The target was a response regulatory domain-containing protein from an unclassified Devosia: MTTLAGKHILVLEDEYLLAMEVVDALEELGAVVVGPAHRIDVALGLLDGSRMDAALLDVNIGGLPSTPVAKRLQDLGIPIVYATGYGVQADVAPGSAIIDKPYTLEQMSAALFTAINGR

The starting binder was a nanobody of 124 residues: QVQLQESGGGLVQAGGSLKLSCTASGLTIEYYNMGWFRQIARKKREFVASITPDLGITNYLDSVKGRFIISRDDAKNTLYLQMNSLKPEDTAVYYCAASRNHRPRFREESVNYWGQGTQVTVSS

Computed backbone of the complex, before any changes:
């Protein structure tokens, strides 16, 4: 598995235990994790102009679409990997990667690697 | 420009109390994992306490647990450390720290912004 070493990755995920597992896996791969944010306003506040190489966004956060965060990331040119639940239709950015929940950590890391290096 | 400015340090007798403040500018602490570190002379900087954004999960160095209380006032953009039952071994420079990493276990390597430090001296 190719490394995410030194890559700054935003995680927006409202399920606490999943968020911690994702962060553990990303840090094991050498990533610098921003978040994990559990709310949209926190994710937006963390987009403070500092380095950001990619984001992993749950499509839905606490019953709200993560669209405002996605729009800001698009404006910043930051690639997005979306995580979506069963049967959820999402208004996702063109060209973004989508992974289905439940996903493996390998699926997640491969999608992030591709998004960072394919842009 | 992000700045973290500590205040409230000083000289106190063993058993006494101090309250440290850290006021932020250029940064909204509400969205950051906030913490205190200290550096005792000729030793590595060590974690003292942290408080996560959102859920407010606190963690403490074992030797200060029960004596120190971390808190945040997001409306004033200020972090606090109430230090009670102070001991001579608490003598150190205390640093405010902010991190974009929200893990409850606050690691020094994850710190994005440091304060300049405030001296606390506890006399026996």
């Amino acid at each position: 598995m190719t490394t995410l070493a030194g890559k700054h990755i935003l995680v927006l995920e409202d399920e606490y235990l999943l968020a911690m597992e994702v962060v553990d896996a990303l840090e094991e791969l050498g990533a610098v994790v921003v978040g994990p944010a559990h709310r949209i306003d926190v994710a937006l506040g963390l987009l403070d102009g500092s380095r950001m190489d990619a984001a992993l966004l749950d499509v839905n956060i606490g019953g709200l679409p993560s669209t405002p965060v996605a729009k800001r990331l698009q404006d910043l040119g930051i690639p997005i990997v979306y995580a979506t639940g069963y049967g959820v239709q999402a208004d996702v950015a063109p060209g973004s990667a989508i992974i289905d929940k439940p996903y493996t950590l390998e699926q997640m890391s491969a999608a992030l690697f591709t998004a960072i290096n394919g842009r | 420009q992000v700045q973290l400015q500590e205040s409230g340090g000083g000289l106190v007798q063993a058993g006494g109390s101090l309250k440290l403040s850290c006021t932020a500018s250029g940064l909204t602490i509400e969205y950051y994992n906030m913490g205190w570190f200290r550096q005792i002379a000729r030793k590595k900087r060590e974690f003292v306490a942290s408080i996560t954004p959102d859920l407010g999960i606190t963690n403490y160095l074992d030797s200060v647990k029960g004596r120190f209380i971390i808190s945040r006032d997001d409306a004033k953009n200020t972090l606090y450390l109430q230090m009670n039952s102070l001991k001579p071994e608490d003598t150190a420079v205390y640093y405010c720290a902010a991190s974009r990493n929200h893990r409850p276990r606050f690691r020094e390597e994850s710190v994005n912004y440091w304060g300049q430090g405030t001296q606390v001296t506890v006399s026996s």

Let's begin with the site, numbering each chain sequentially rather than by an antibody scheme. In the binder's CDR3, Arg100 and His102 made backbone hydrogen bonds with the target's Gly35, while Arg103 formed salt bridges with Asp24 and Glu27 on a target helix. In CDR1, Tyr31 lay against target Asp41, Val42 and Gly45. The binder's Tyr32 and Tyr113 hydrogen-bonded to target Asp48, and Asp54 in CDR2 paired with target Arg39.

All the structures and outcomes here were computed, and none was measured. Each trial mutated the best design so far, which I'll call the incumbent, and was compared with it.

## Trial 1: Y31N/P104S

The mutations Y31N/P104S brought a large predicted loss. The binder's Tyr31 had covered target Asp41, Val42 and Gly45, whereas Pro104 had only grazed the target. The variant could not be placed reliably, so we have no new contacts to inspect. Losing either the aromatic surface or proline's loop stiffness could have been responsible.

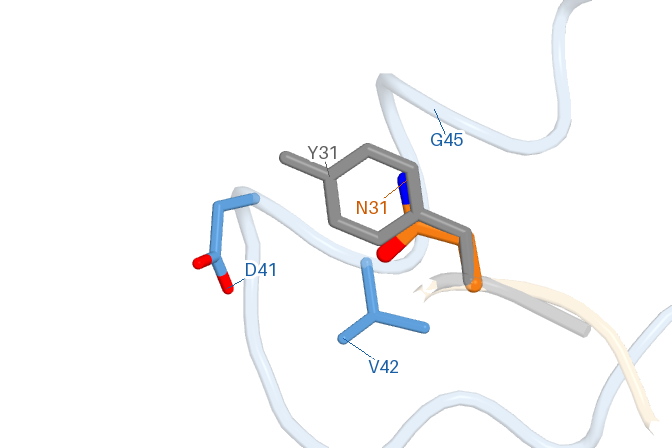
Y31N is shown with the old side chain in gray, the new one in orange, and target Asp41, Val42 and Gly45 in blue. Each close-up shows one of several predicted models, with close polar atoms joined by dashes; the discussion ignores those that don't recur across predictions.

## Trial 2: R100W/R103H

With R100W/R103H, the design ranked far worse. Tryptophan lay against target Val32, Val34 and Ser50, but lacked arginine's hydrogen bond to the target's Arg51 backbone. Histidine met target Met20 and gave up the salt bridges to Asp24 and Glu27. The binder's Tyr32 and Tyr113 also released target Asp48. Apparently the new packing could not replace those polar interactions.

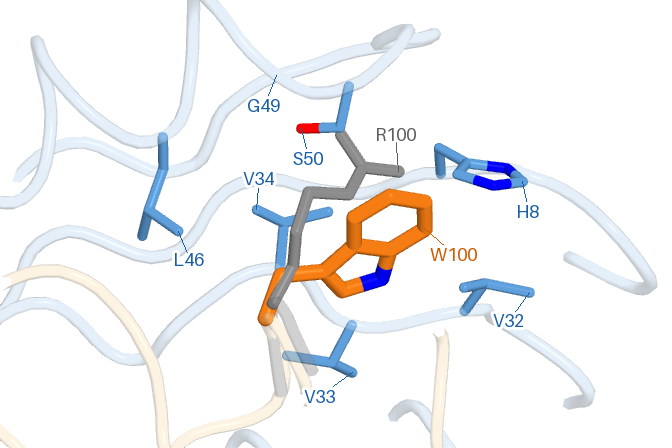
R100W is shown among target residues including Val32, Val34, Leu46 and Ser50.

## Trial 3: I57L/R100Q

Next came I57L/R100Q, which ranked worse. The binder's Leu57 settled against target Tyr16, and Gln100 kept the packing on target Val34 and Leu46 while hydrogen-bonding to Ser50 instead of the Arg51 backbone. Again, the binder's tyrosines lost their bonds to target Asp48. That pointed toward position 100, although the pair could not establish it.

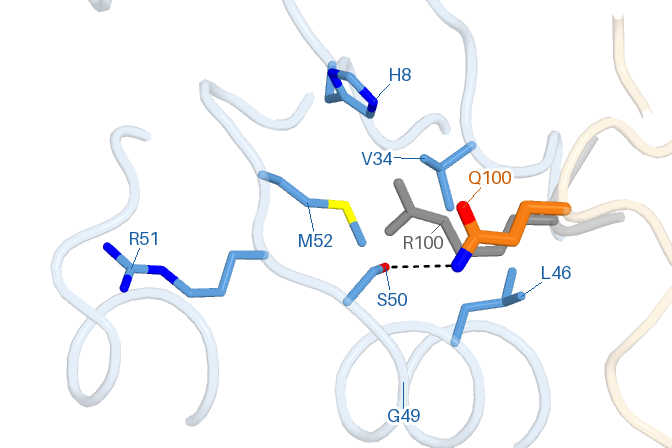
R100Q appears with target Val34, Leu46, Ser50 and Arg51.

## Trial 4: Y32M/R103L

A predicted loss followed Y32M/R103L. The binder's Tyr32 had engaged target Leu46 and Asp48, but methionine found no lasting partner. Leu103 traded arginine's salt bridges for nonpolar contact with target Met20, Val23 and Pro36. The binder's Arg100 and Arg105 picked up salt bridges to target Asp48 and Asp24, respectively, seemingly too little compensation.

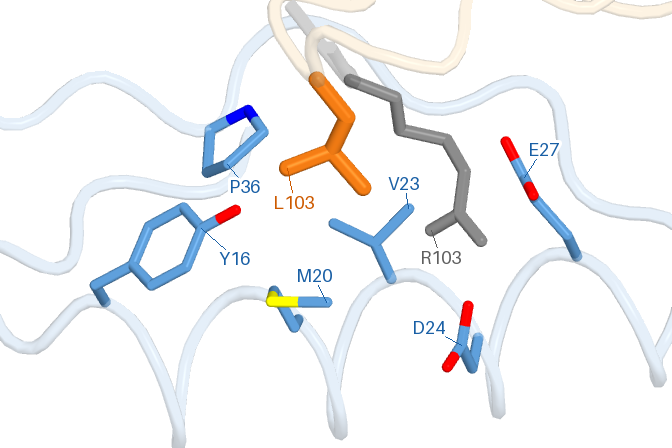
R103L is drawn beside target Met20, Val23, Asp24, Glu27 and Pro36.

## Trial 5: Y31H/D54R

Y31H/D54R ranked far worse than the incumbent, and the nanobody adopted a different pose. Its His31 had no stable contact, and Arg54 lay against target Leu17, Leu18 and Glu21. Recall that Asp54 had paired with target Arg39. Reversing that charge may have driven the move, though losing the tyrosine's packing could also have contributed.

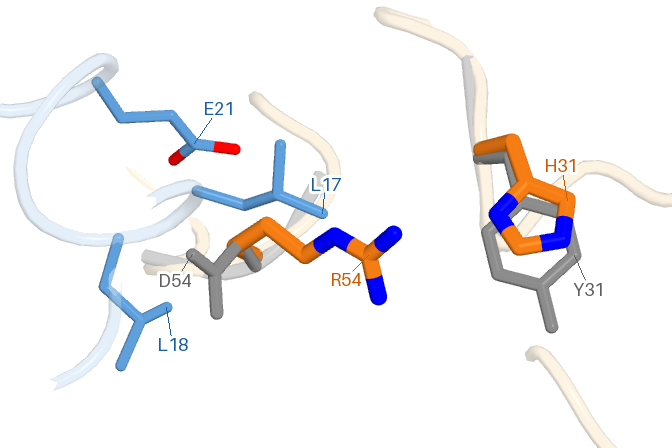
Y31H/D54R is shown with target Leu17, Leu18 and Glu21, the old binder superimposed on the new pose.

## Trial 6: R100L

On its own, R100L produced a large predicted loss. Leucine preserved the backbone bond to target Gly35, but neither the packing on Val34 and Leu46 nor the bond to Arg51. The binder's Tyr32 and Tyr113 let go of target Asp48 too. This isolated the arginine's value, and suggested that its long, polar-tipped side chain helped organize its neighbours.

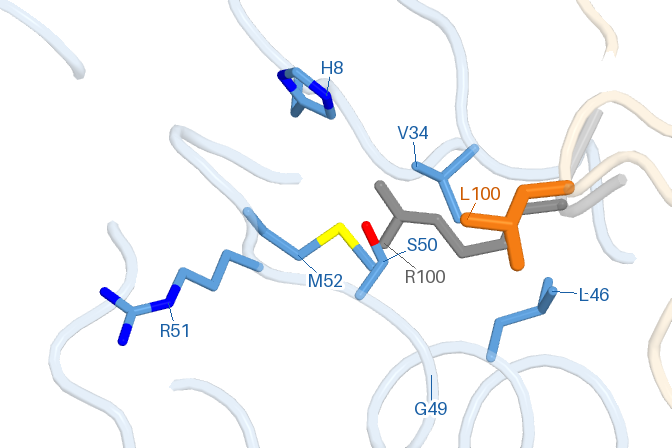
R100L is seen near target Val34, Leu46, Ser50 and Arg51.

## Trial 7: E30K

E30K left the ranking essentially unchanged, and the incumbent stayed. The binder's Glu30 had sat near a like charge, target Asp41. Lysine turned that into a salt bridge, but approached the target's positive Arg39. Meanwhile, binder Arg100 and Tyr113 lost their bonds to target Arg51 and Asp48. The effects plausibly cancelled.

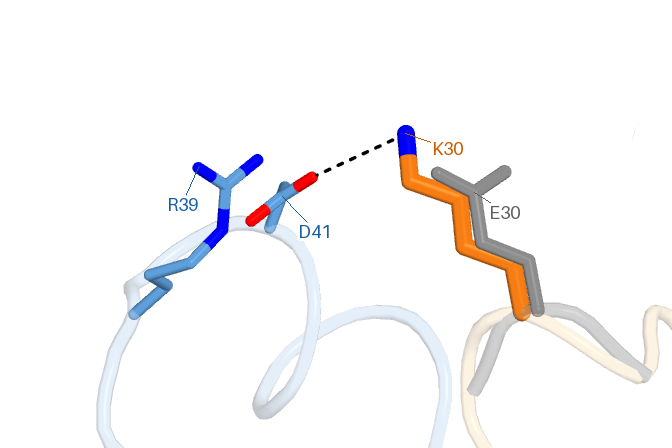
E30K is pictured with target Arg39 and Asp41.

## Trial 8: R100G/N101I

The design carrying R100G/N101I ranked far worse. Glycine, having no side chain, retained only the backbone bond to target Gly35. Isoleucine touched target Val32 but could not reproduce asparagine's hydrogen bond to Glu27. The binder's Tyr32 also lost target Asp48, and its His102 left target Leu46. Backbone pairing alone seemed insufficient here.

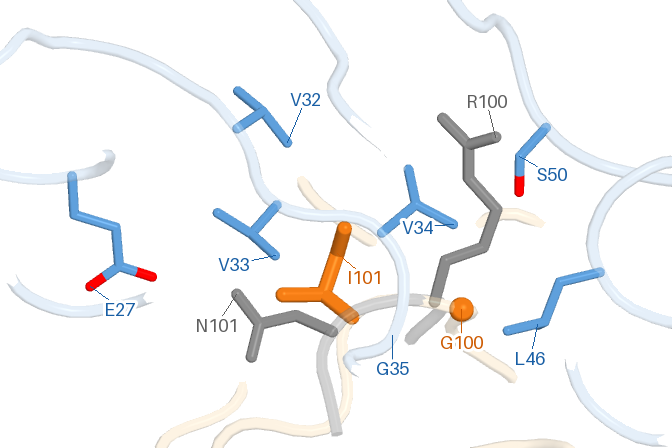
R100G/N101I appears alongside target Glu27, Val32, Val34, Gly35 and Leu46.

## Trial 9: Y31N/R100K

For Y31N/R100K, the result was a predicted loss. Lysine imitated arginine fairly well, resting on target Val34 and Leu46 and forming a salt bridge with Asp48, though it bonded to Ser50 rather than Arg51. The binder's small Asn31 reached only target Gly45, leaving Asp41 and Val42. Either mutation could have carried the cost.

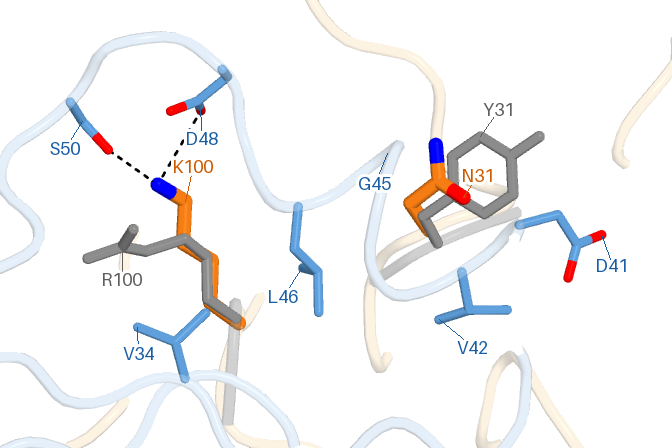
Y31N/R100K is shown with target Val34, Asp41, Val42, Gly45, Leu46 and Asp48.

## Trial 10: H102T/S110L

H102T/S110L ranked better and became the incumbent. Threonine gave up histidine's contact with target Leu46, kept the backbone pairing, and added hydrogen bonds to the backbone of target Gly35 and Pro36. A small hydroxyl side chain suits such a close approach to a loop. Nearby, binder Arg100 gained a salt bridge to target Asp48, and binder Asn101 bonded to the target's Val33 backbone. Since Leu110 merely brushed target Val32, threonine offered the more visible explanation, but neither mutation was tested alone.

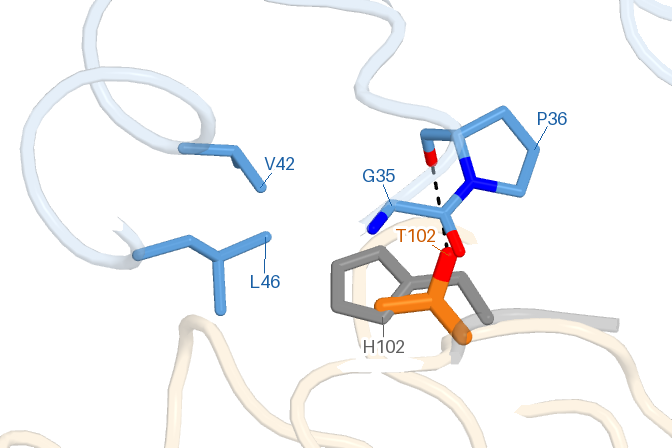
H102T is drawn with target Gly35, Pro36, Val42 and Leu46.

## Trial 11: D54E

The single mutation D54E gave a predicted gain and was carried forward. Aspartate had touched target His38 and formed a salt bridge with Arg39. Glutamate instead hydrogen-bonded to the backbone of those residues and lay against His38 and Val42, while binder Leu55 regained contact with target Tyr16. With the charge unchanged, the benefit probably came from the extra methylene's reach.

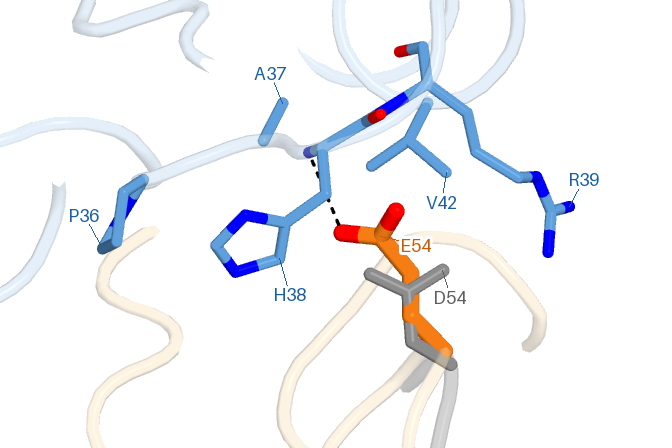
D54E is shown beside target His38, Arg39 and Val42.

## Trial 12: G56D/F106M

G56D/F106M ranked better, so both mutations entered the incumbent. Neither position held a persistent contact with the target, before or after. The binder's Ile57 did settle onto target Tyr16, perhaps through a shift in CDR2, but the contacts did not really explain this result.

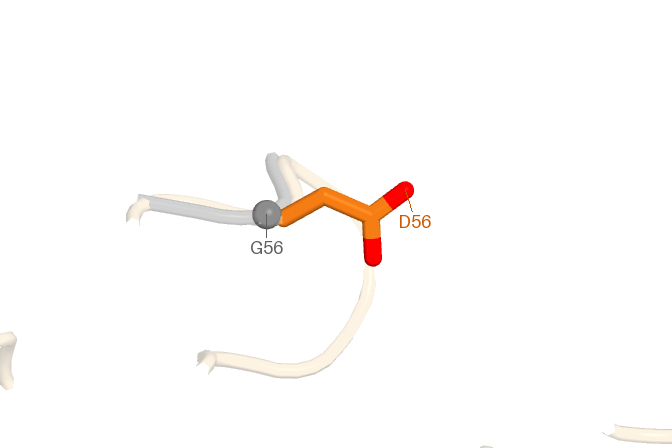
G56D is shown with no target residue near enough to draw.

## Trial 13: R100L

Tried in this newer background, R100L ranked worse. Leucine managed to pack against target Leu46 and Ser50, but could supply neither the salt bridge to Asp48 nor the bond to the Arg51 backbone. The binder's Tyr32 and Tyr113 again parted from target Asp48. Nonpolar bulk appeared to do only part of arginine's job.

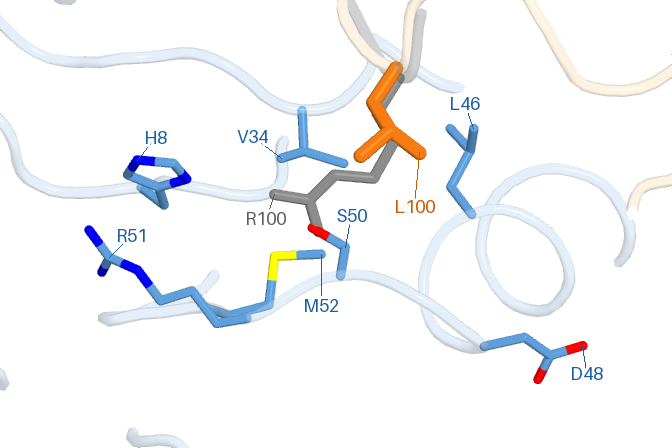
R100L is pictured among target Val34, Leu46, Asp48, Ser50 and Arg51.

## Trial 14: I57V/P104R

The pair I57V/P104R led to a predicted loss. Valine, a carbon smaller than isoleucine, no longer rested on target Tyr16. The binder's Pro104 had skimmed that same ring, and arginine found no consistent partner. Either the lost packing or a more flexible CDR3 could account for the outcome.

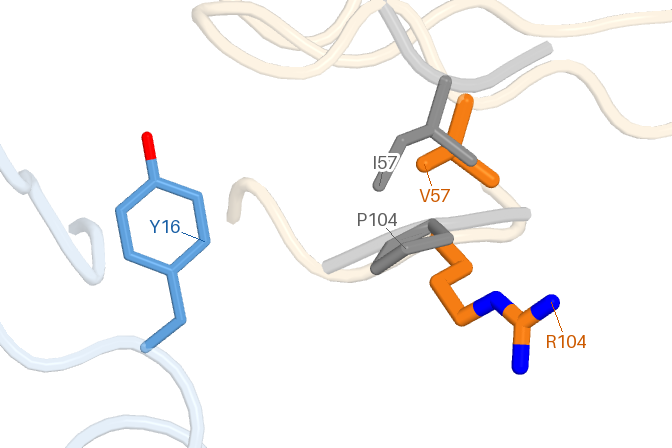
I57V/P104R is seen with target Tyr16.

## Trial 15: I57L

With I57L alone, the ranking held about level, and isoleucine was retained. Leucine made only glancing contact with target Tyr16, so snug packing there seemed dispensable. Looking back, this strengthened the suspicion against R100Q in trial 3, although the background differed.

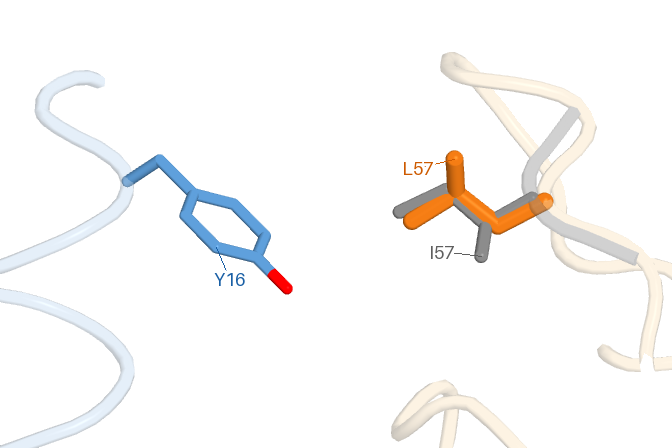
I57L appears next to target Tyr16.

## Trial 16: Y32K/R100F

Y32K/R100F ranked worse. Lysine stayed against target Leu46 and bonded to the Gly45 backbone, where tyrosine had bonded to Asp48. Phenylalanine covered target Leu46, Gly49 and Ser50 but lacked arginine's polar tip. With binder Tyr113 also disengaging, the network around target Asp48 came apart, a likely source of the cost. Binder Glu30 lost a salt bridge to target Arg39 as well.

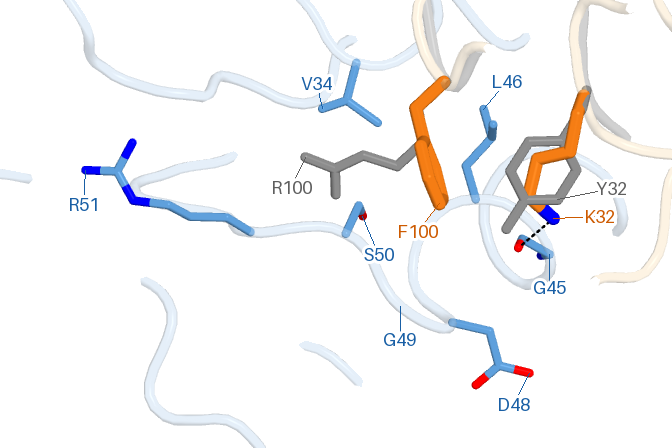
Y32K/R100F is drawn with target Gly45, Leu46, Asp48, Gly49 and Ser50.

## Trial 17: R100S

R100S came out as a predicted loss. Serine kept the backbone bond to target Gly35 and hydrogen-bonded to Ser50, but arginine's packing and salt bridge were gone. The binder's Tyr32 released target Asp48, and its Tyr113 switched from target Asp48 and Ser50 to the Gly49 backbone. Polarity without length or charge was apparently not enough.

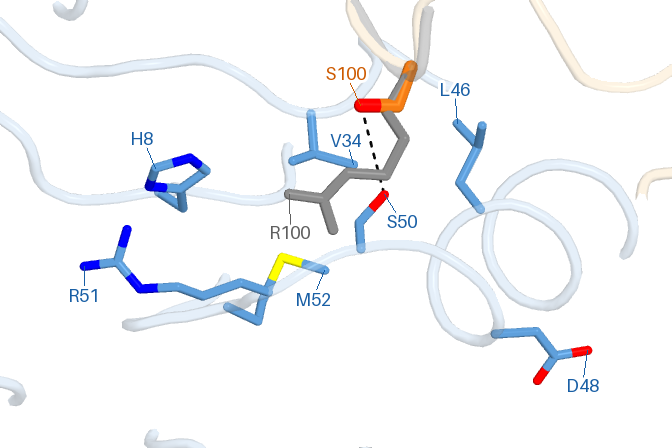
R100S is shown near target Val34, Leu46, Asp48 and Ser50.

## Trial 18: T102D/Y113H

A large predicted loss accompanied T102D/Y113H. Aspartate kept the backbone pairing but lost threonine's additional bonds to target Gly35 and Pro36, as one might expect when a carboxylate replaces a hydrogen-bond donor. Histidine scarcely reached target Asp48, whereas tyrosine had bonded to it and to Ser50. Binder Asn101 also lost its bond to target Glu27. Both mutations removed polar contacts, so the blame could not be assigned to just one.

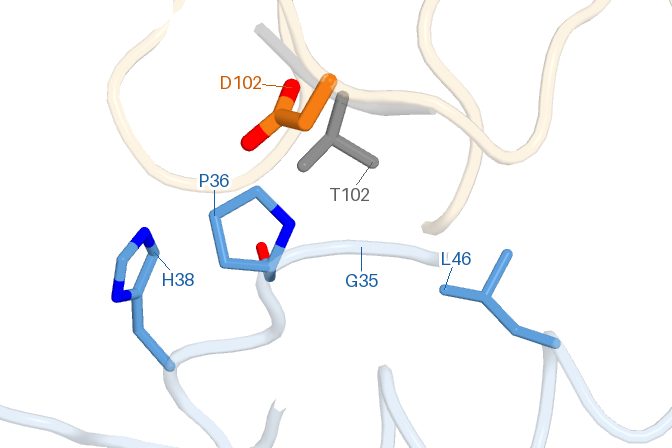
T102D is pictured with target Gly35, Pro36, His38 and Leu46.

## What the predictions favored

The best design came from trial 12, carried D54E/G56D/H102T/F106M/S110L, and ranked far better than the start, with a confidently predicted interface: QVQLQESGGGLVQAGGSLKLSCTASGLTIEYYNMGWFRQIARKKREFVASITPELDITNYLDSVKGRFIISRDDAKNTLYLQMNSLKPEDTAVYYCAASRNTRPRMREELVNYWGQGTQVTVSS

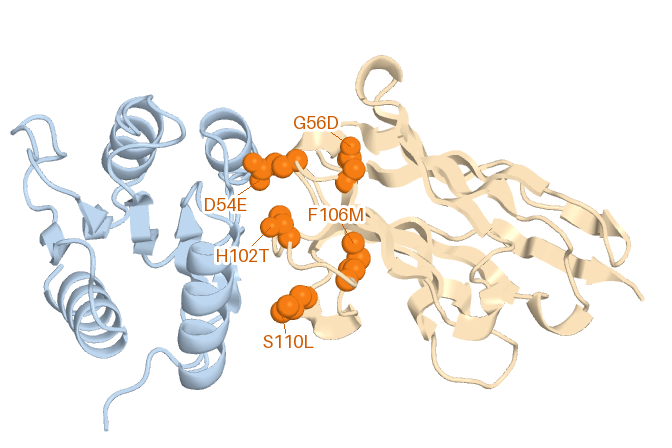
The final complex is shown with the target in pale blue, the binder in pale orange, and side chains that differ from the start as orange spheres.

So what did this target want? At the centre, the predictions favored a CDR3 backbone paired with target Gly35, with arginine at binder position 100 to cross target Val34 and Leu46 and reach Asp48 and the Arg51 backbone. The best design also had a small hydroxyl donor at 102, asparagine at 101, and arginine at 103 facing the target's acidic Asp24 and Glu27. Around these stood the binder's tyrosines, Tyr31 for packing on a helix and Tyr32 and Tyr113 for bonding to target Asp48. Apart from Arg100, these preferences were inferred from paired mutations.

In CDR2, the predictions favored glutamate over aspartate at 54, where it reached the backbone of target His38 and Arg39. They tolerated lysine at binder position 30 and leucine at 57. They disfavored every design that replaced Arg100, as well as those that removed an interface tyrosine, put a positive charge at 54 or a negative one at 102, or traded the salt bridges of Arg103 for nonpolar contact.